An arginine on a strand of heat shock protein 15, a bacterial ribosome-associated protein, stands out at a site whose other charged residues are acidic. Among these charges lie nonpolar proline, isoleucine and leucine side chains. The binder is an antibody Fv, numbered sequentially along each chain.

Target sequence: MSEQVRLDKWLWAARFFKTRGMAQKAIDGGKVHYNGARTKVSKIVEPGALLALPQGWDRVEVEIIDVSDKRRGASEAQALYRETPASIERRTREAEIRRMDKSMQPPKGRPDRRARRDIQNFQRHQHDDS

Starting Fv: VH: QVQLQQSDAELVKPGASVKISCKASGYTFTSSVMHWVKQKPEQGLEWIGYIITGNGKTKYNEKFKGKATLTADKSSSTAYMQLNSLTSEDSAVYFCKMWSFGYWGQGTTLTVSS VL: DIVMTQSQKFMSTSLGNRVSVTCKASQNINKYLAWFQQKPGQSPKTLIYSASTRQSGVPDRFTGSGSGTDFTLTINNVQSEDLAEYFCQQFASSPYTFGGGTKLEIK

Backbone model:
Amino acid sequence: MSEQVRLDKWLWAARFFKTRGMAQKAIDGGKVHYNGARTKVSKIVEPGALLALPQGWDRVEVEIIDVSDKRRGASEAQALYRETPASIERRTREAEIRRMDKSMQPPKGRPDRRARRDIQNFQRHQHDDS
Amino acid sequence: QVQLQQSDAELVKPGASVKISCKASGYTFTSSVMHWVKQKPEQGLEWIGYIITGNGKTKYNEKFKGKATLTADKSSSTAYMQLNSLTSEDSAVYFCKMWSFGYWGQGTTLTVSS
Amino acid sequence: DIVMTQSQKFMSTSLGNRVSVTCKASQNINKYLAWFQQKPGQSPKTLIYSASTRQSGVPDRFTGSGSGTDFTLTINNVQSEDLAEYFCQQFASSPYTFGGGTKLEIK
């Protein structure tokens, strides 16, 4: 029988966010979509569900493989999910476009400093736990 | 690339049991949620259940509890579905499928005939 | 159990036309829905998941739309290889039920 695990706790256990509070803020802020829609922190997660969320400079889509309310090491956390082929294709294409834009010399995206700061903080918190 | 190869068609008598296999290749077997689906021409498709191949956890459609048992063998990258106490209502094509990648096995036809 | 209804069991169209296959859920399933294509004698193939996301390798003439209870798979510029049966499946609540299917004929 599957254990009932809230989305905010699952995101923390899977190491997408360093703290549960950060996961809650991302969900409440509409940055986390569950099966294509905004959701609540209390959403009970199921294996096979799809999550879309910010990860560094990218937005990634992952399938929930297993549920857990325990935050373990990085390898155990990565076993809880798998990125979808569509997400990999989109992320790779967008990275290629960014490389081409840089070589064609549009400036770095200075006007969106707030979004960059939020992404960098998210990345730092994700990596600090590994 | 990713391939799900199911065992051959089965012809069995009522009351018997059968074990259908689904061998996976081209991806990490222990990082998947393997689903099983029953298809009958006039009754459509029915979800049987899933198994988390990395740890053996299962979830069943209540309709199939006691009928189906899902297992996985990590060493052979093979998922199994056992069907018990077979009747003519169990005659169908059975599929394994990987949820996130949209890969389906080729199907295993089960015929239960007296 | 959530009942998924595909009200049209058969549809017929001509090459190049636009056709829409509908699926209705008995309760709100947000976007927790996938579309599958099954050609005669073959296993199903995933076309769309999360209501509107195309699976890798699926032509862009297949689009999914809808949220809540009403969902549509739209096939633009129908090709002869689109002769198939189309099914929806919900992933909001176990058991993960399927619609009854819609068979598309190409004249």

All structures and binding outcomes here are computer predictions, not measurements.

At the start, heavy-chain CDR-H1 and Phe101 meet that arginine, target Arg82. Heavy-chain Val33, Tyr50 and Ile52 gather around target Pro47, while heavy-chain Asn55 and Lys57 engage target Asp66. Each mutant is compared with the reference, the best design so far.

## Mutant 1: heavy-chain 99, light-chain 32

Changing heavy-chain tryptophan 99 to serine and light-chain tyrosine 32 to threonine raises predicted affinity. Trp99 lies against target Gly48 and Glu63 and hydrogen-bonds to the Gly48 backbone, whereas Ser99 hydrogen-bonds to Glu63. Thr32 keeps the tyrosine's contact with target Asn35 but releases target Tyr34.

Heavy-chain Phe101 also leaves target Arg82 for Leu50 and Glu63, suggesting that smaller side chains let the loops settle differently. Neither change can be credited alone, and both carry forward.

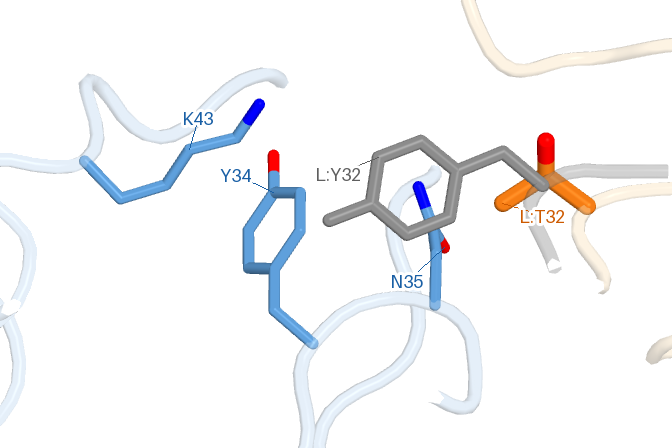
Light-chain tyrosine 32 (gray) to threonine (orange), with target Tyr34, Asn35 and Lys43 in blue. Throughout, dashed lines are the polar contacts of just the one model drawn; the description keeps to bonds found in a majority of the models.

## Mutant 2: heavy-chain 50 and 59

Change heavy-chain tyrosine 50 to isoleucine and lysine 59 to histidine, and the Fv ends up a far weaker predicted binder. In the reference, Tyr50 rests on target Pro47 and Lys59 only grazes target Glu46. The mutant cannot be placed reliably, so loss of the aromatic ring against proline is only a plausible cause.

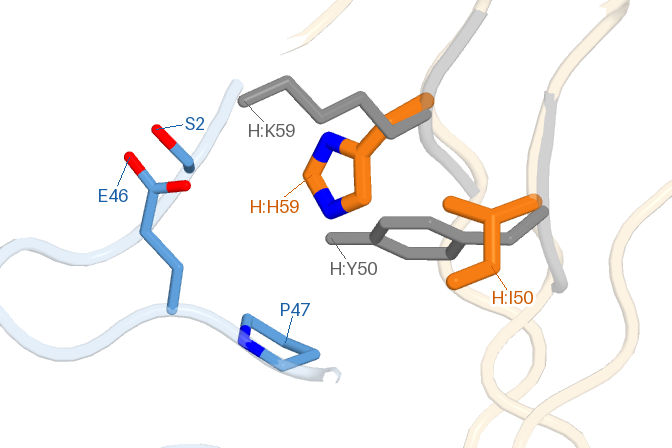
Heavy-chain tyrosine 50 to isoleucine and lysine 59 to histidine, overlaid on the reference pose near target Glu46 and Pro47.

## Mutant 3: heavy-chain 58 and 100

Changing heavy-chain threonine 58 to alanine and serine 100 to leucine appears to have little effect on modelled binding. Position 58 has no lasting target contact in either form. Leu100 replaces a hydrogen bond to the target Gly48 backbone with packing against the same residue, perhaps an even trade. Neither change is kept.

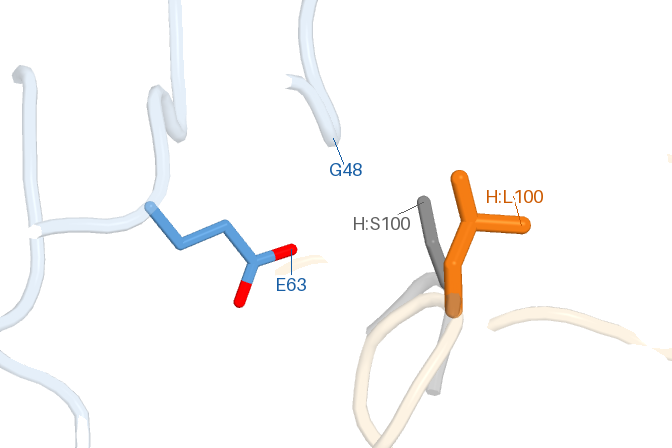
Heavy-chain serine 100 to leucine, with target Gly48 and Glu63.

## Mutant 4: heavy-chain 33, light-chain 30

Changing heavy-chain valine 33 to tryptophan and light-chain asparagine 30 to glutamate sharply lowers predicted affinity. Val33 normally touches target Ile65, and Asn30 target Ala37, but no dependable arrangement emerges for the mutant. The indole may be too bulky, or the added negative charge may suit this acidic site poorly.

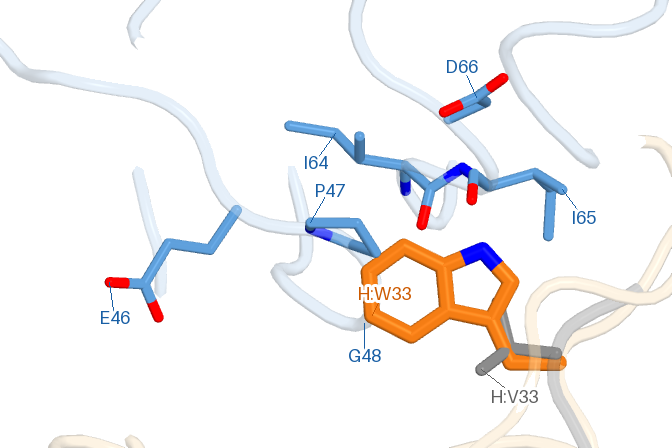
Heavy-chain valine 33 to tryptophan, overlaid on the reference pose near target Pro47 and Ile65.

## Mutant 5: heavy-chain 32 and 58, light-chain 50

Change heavy-chain serine 32 to tyrosine, heavy-chain threonine 58 to phenylalanine and light-chain serine 50 to methionine, and predicted binding ends up weaker. The original residues make little or no contact. Tyr32 now leans on target Arg82, Phe58 brushes target Met1, and Met50 reaches target Asn35 and Leu50. Heavy-chain Phe101, however, loses target Glu63, so the added bulk may disturb the existing fit.

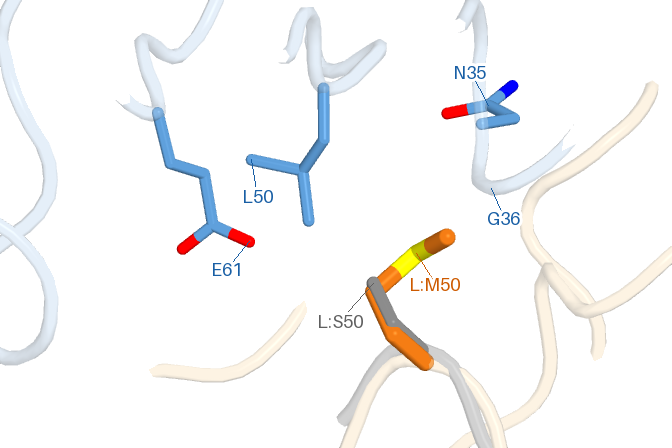
Light-chain serine 50 to methionine, with target Asn35, Leu50 and Glu61.

## Mutant 6: heavy-chain 99, light-chain 32 and 91

Changing heavy-chain serine 99 to tryptophan, light-chain threonine 32 to tyrosine and light-chain phenylalanine 91 to tyrosine appears to impair modelled binding severely. The first two restore the starting residues, removing the serine that bonds to target Glu63. The third adds a hydroxyl to a ring that skims target Asn35. Crowding is possible, but the mutant's placement is too uncertain to show it.

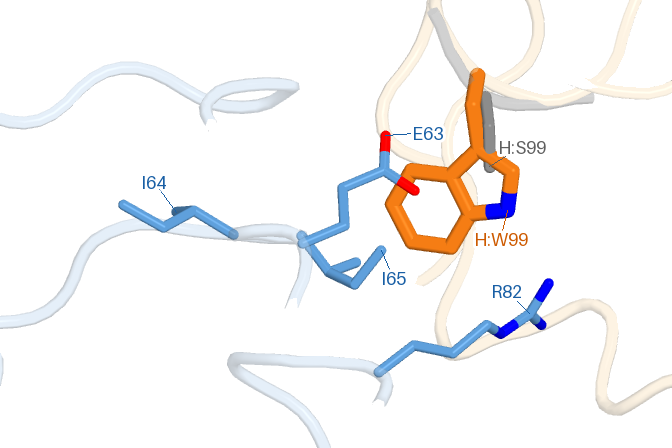
Heavy-chain serine 99 to tryptophan, overlaid on the reference pose near target Glu63, Ile65 and Arg82.

## Mutant 7: light-chain 56

Changing light-chain serine 56 to glycine leaves predicted affinity about the same. The serine makes only glancing contact with target Glu89, and glycine makes none that persists, so this side chain probably contributes little. The reference stands.

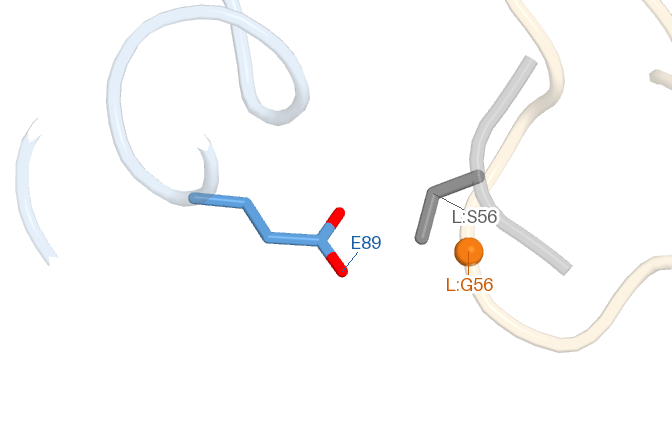
Light-chain serine 56 to glycine, with target Glu89.

## Mutant 8: heavy-chain 57 and 99, light-chain 32

Change heavy-chain lysine 57 to arginine, heavy-chain serine 99 to tryptophan and light-chain threonine 32 to tyrosine, and the Fv is expected to bind more weakly. It shifts on the target, and all three positions lose their partners: the salt bridge to Asp66, the hydrogen bond to Glu63 and the contact with Asn35. Heavy-chain Phe101 also leaves target Glu63 and Thr84. Undoing the first mutant could explain the decline, so the arginine's own effect is unresolved.

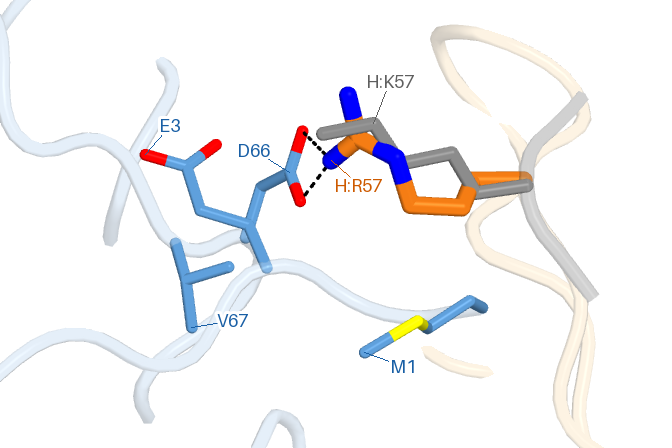
Heavy-chain lysine 57 to arginine, with target Asp66 and Val67.

## Mutant 9: heavy-chain 52 and 100

Changing heavy-chain isoleucine 52 to glutamine and serine 100 to lysine appears to weaken computed binding greatly. In the reference, Ile52 spans target Pro47, Ile65 and Asp66, and Ser100 bonds to the target Gly48 backbone. The mutant finds no convincing orientation. Polar glutamine may cover the nonpolar patch poorly, or lysine may not fit despite the nearby acids.

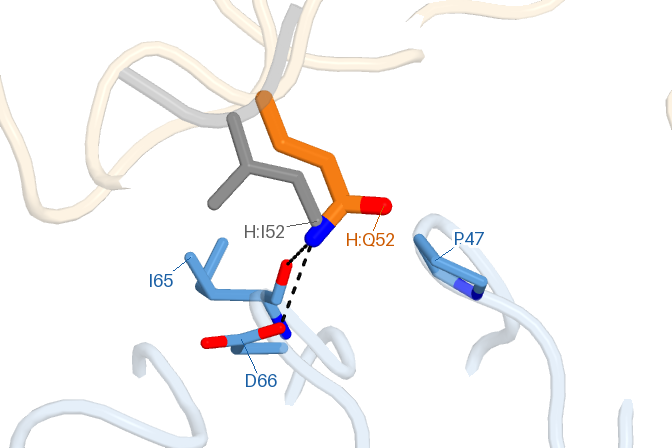
Heavy-chain isoleucine 52 to glutamine, with target Pro47, Ile65 and Asp66.

## Mutant 10: heavy-chain 101

Changing heavy-chain phenylalanine 101 to arginine lowers predicted affinity steeply. The phenyl ring sits against target Leu50, Glu63 and Thr84, while the arginine mutant yields no trustworthy complex. This single change suggests that an aromatic surface matters more here than a positive charge near Glu63.

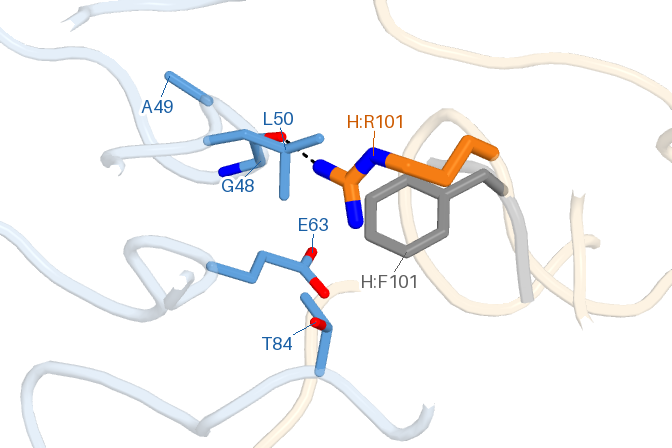
Heavy-chain phenylalanine 101 to arginine, with target Leu50, Glu63 and Thr84.

## Mutant 11: heavy-chain 33

Change heavy-chain valine 33 to serine, and the Fv ends up a weaker predicted binder. Valine packs against target Ile65, which serine scarcely reaches, and heavy-chain Ile52 loses target Pro47. New hydrogen bonds from heavy-chain Ser100 to target Glu63 do not compensate, implying that this patch needs nonpolar cover.

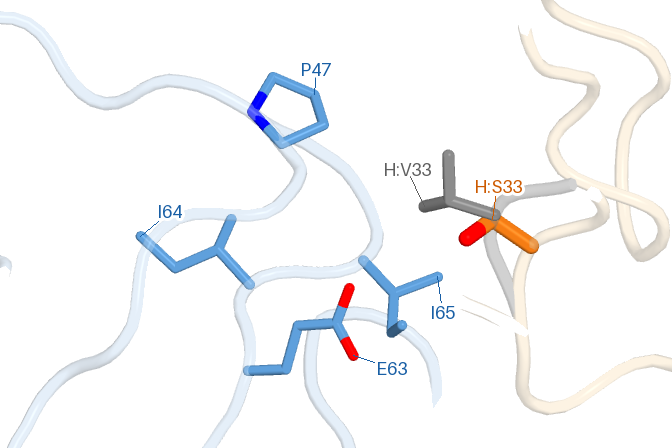
Heavy-chain valine 33 to serine, with target Pro47, Glu63 and Ile65.

## Mutant 12: heavy-chain 31

Changing heavy-chain serine 31 to valine appears to improve modelled binding greatly. The backbone hydrogen bond to target Arg82 survives, and the new side chain adds packing against target Ile65 and Ala79. Light-chain Tyr49 also gains a hydrogen bond to target Thr84. Valine probably buries nonpolar surface that serine leaves uncovered. This mutant becomes the reference.

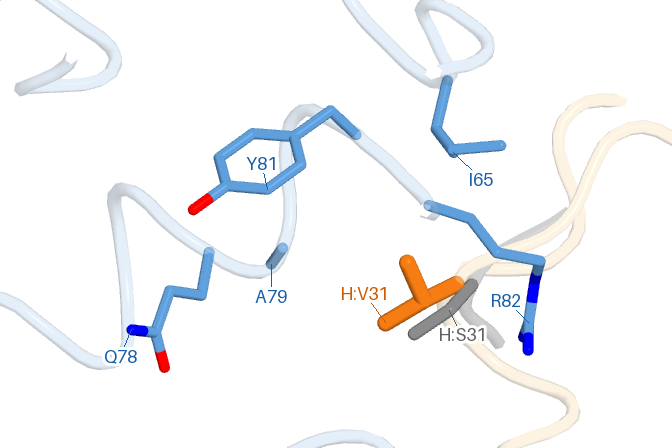
Heavy-chain serine 31 to valine, with target Ile65, Ala79 and Arg82.

## Mutant 13: heavy-chain 33 and 101, light-chain 54

Changing heavy-chain valine 33 to leucine, heavy-chain phenylalanine 101 to tyrosine and light-chain arginine 54 to lysine raises predicted affinity. Leu33 retains target Ile65 and extends to Pro47. Tyr101 retains target Leu50 and Glu63 and also meets Thr84 and Pro85. Lys54 loses the arginine's faint contact with target Ala86, while heavy-chain Ser100 gains hydrogen bonds to target Gly48 and Glu63.

Modest growth with similar chemistry may fill the interface better, although the individual effects are not separated. All three changes carry forward.

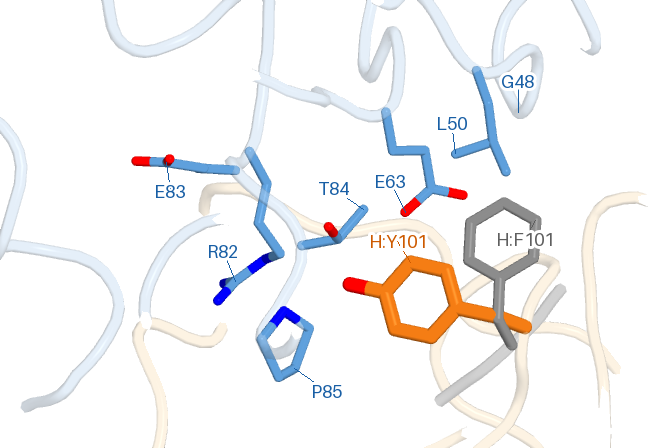
Heavy-chain phenylalanine 101 to tyrosine, with target Leu50, Glu63, Thr84 and Pro85.

## Mutant 14: heavy-chain 32, light-chain 50

Change heavy-chain serine 32 to aspartate and light-chain serine 50 to isoleucine, and the Fv is predicted to bind much like the reference. Both serines make only marginal contact, whereas Asp32 forms a salt bridge with target Arg82 and Ile50 meets target Asn35 and Leu50. Losses elsewhere may offset this: heavy-chain Met98, Ser100 and Tyr101 give up contacts with target Arg82, Gly48 and Glu63, respectively. Neither change is kept.

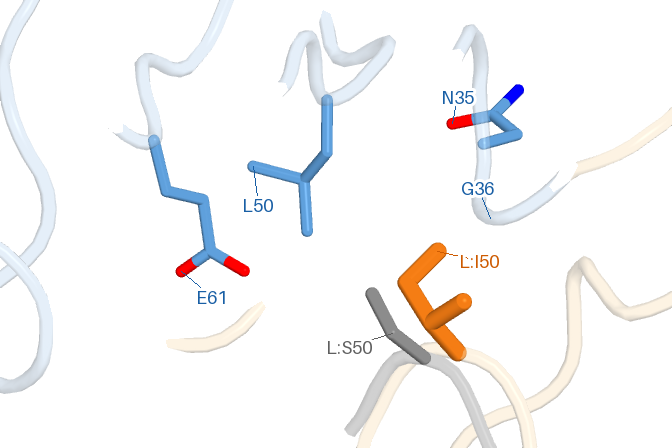
Light-chain serine 50 to isoleucine, with target Asn35, Leu50 and Glu61.

## The resulting design

Mutant 13 is the best overall, with a confidently modelled interface and far stronger predicted binding than the starting Fv. It carries heavy-chain Val31, Leu33, Ser99 and Tyr101, and light-chain Thr32 and Lys54.

Final Fv: VH: QVQLQQSDAELVKPGASVKISCKASGYTFTVSLMHWVKQKPEQGLEWIGYIITGNGKTKYNEKFKGKATLTADKSSSTAYMQLNSLTSEDSAVYFCKMSSYGYWGQGTTLTVSS VL: DIVMTQSQKFMSTSLGNRVSVTCKASQNINKTLAWFQQKPGQSPKTLIYSASTKQSGVPDRFTGSGSGTDFTLTINNVQSEDLAEYFCQQFASSPYTFGGGTKLEIK

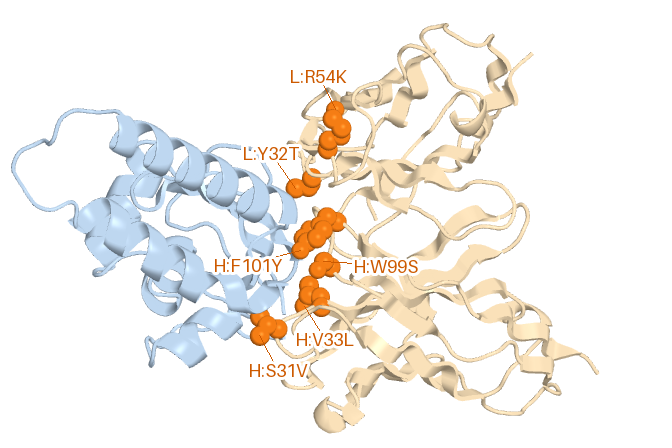
The final complex, with the target pale blue, the binder pale orange and side chains that differ from the start as orange spheres.

The predictions favor moderately sized aliphatic side chains at heavy-chain 31, 33 and 52, covering target Pro47, Ile65 and Ala79, with Val31 the clearest single gain. In CDR-H3 they favor an aromatic ring at 101 and, with less direct support, a small hydrogen-bond donor at 99 facing target Glu63. The preferred interface also retains heavy-chain Tyr50 on target Pro47, heavy-chain Asn55 and Lys57 on target Asp66, and light-chain Thr32 on target Asn35.

They disfavor serine at heavy-chain 33 and arginine at heavy-chain 101. Combined changes also cast doubt on tryptophan at heavy-chain 33 or 99, isoleucine at heavy-chain 50 and glutamine at heavy-chain 52. Extra contacts from heavy-chain 32 and light-chain 50 bring no predicted benefit when CDR-H3 loses contacts in exchange.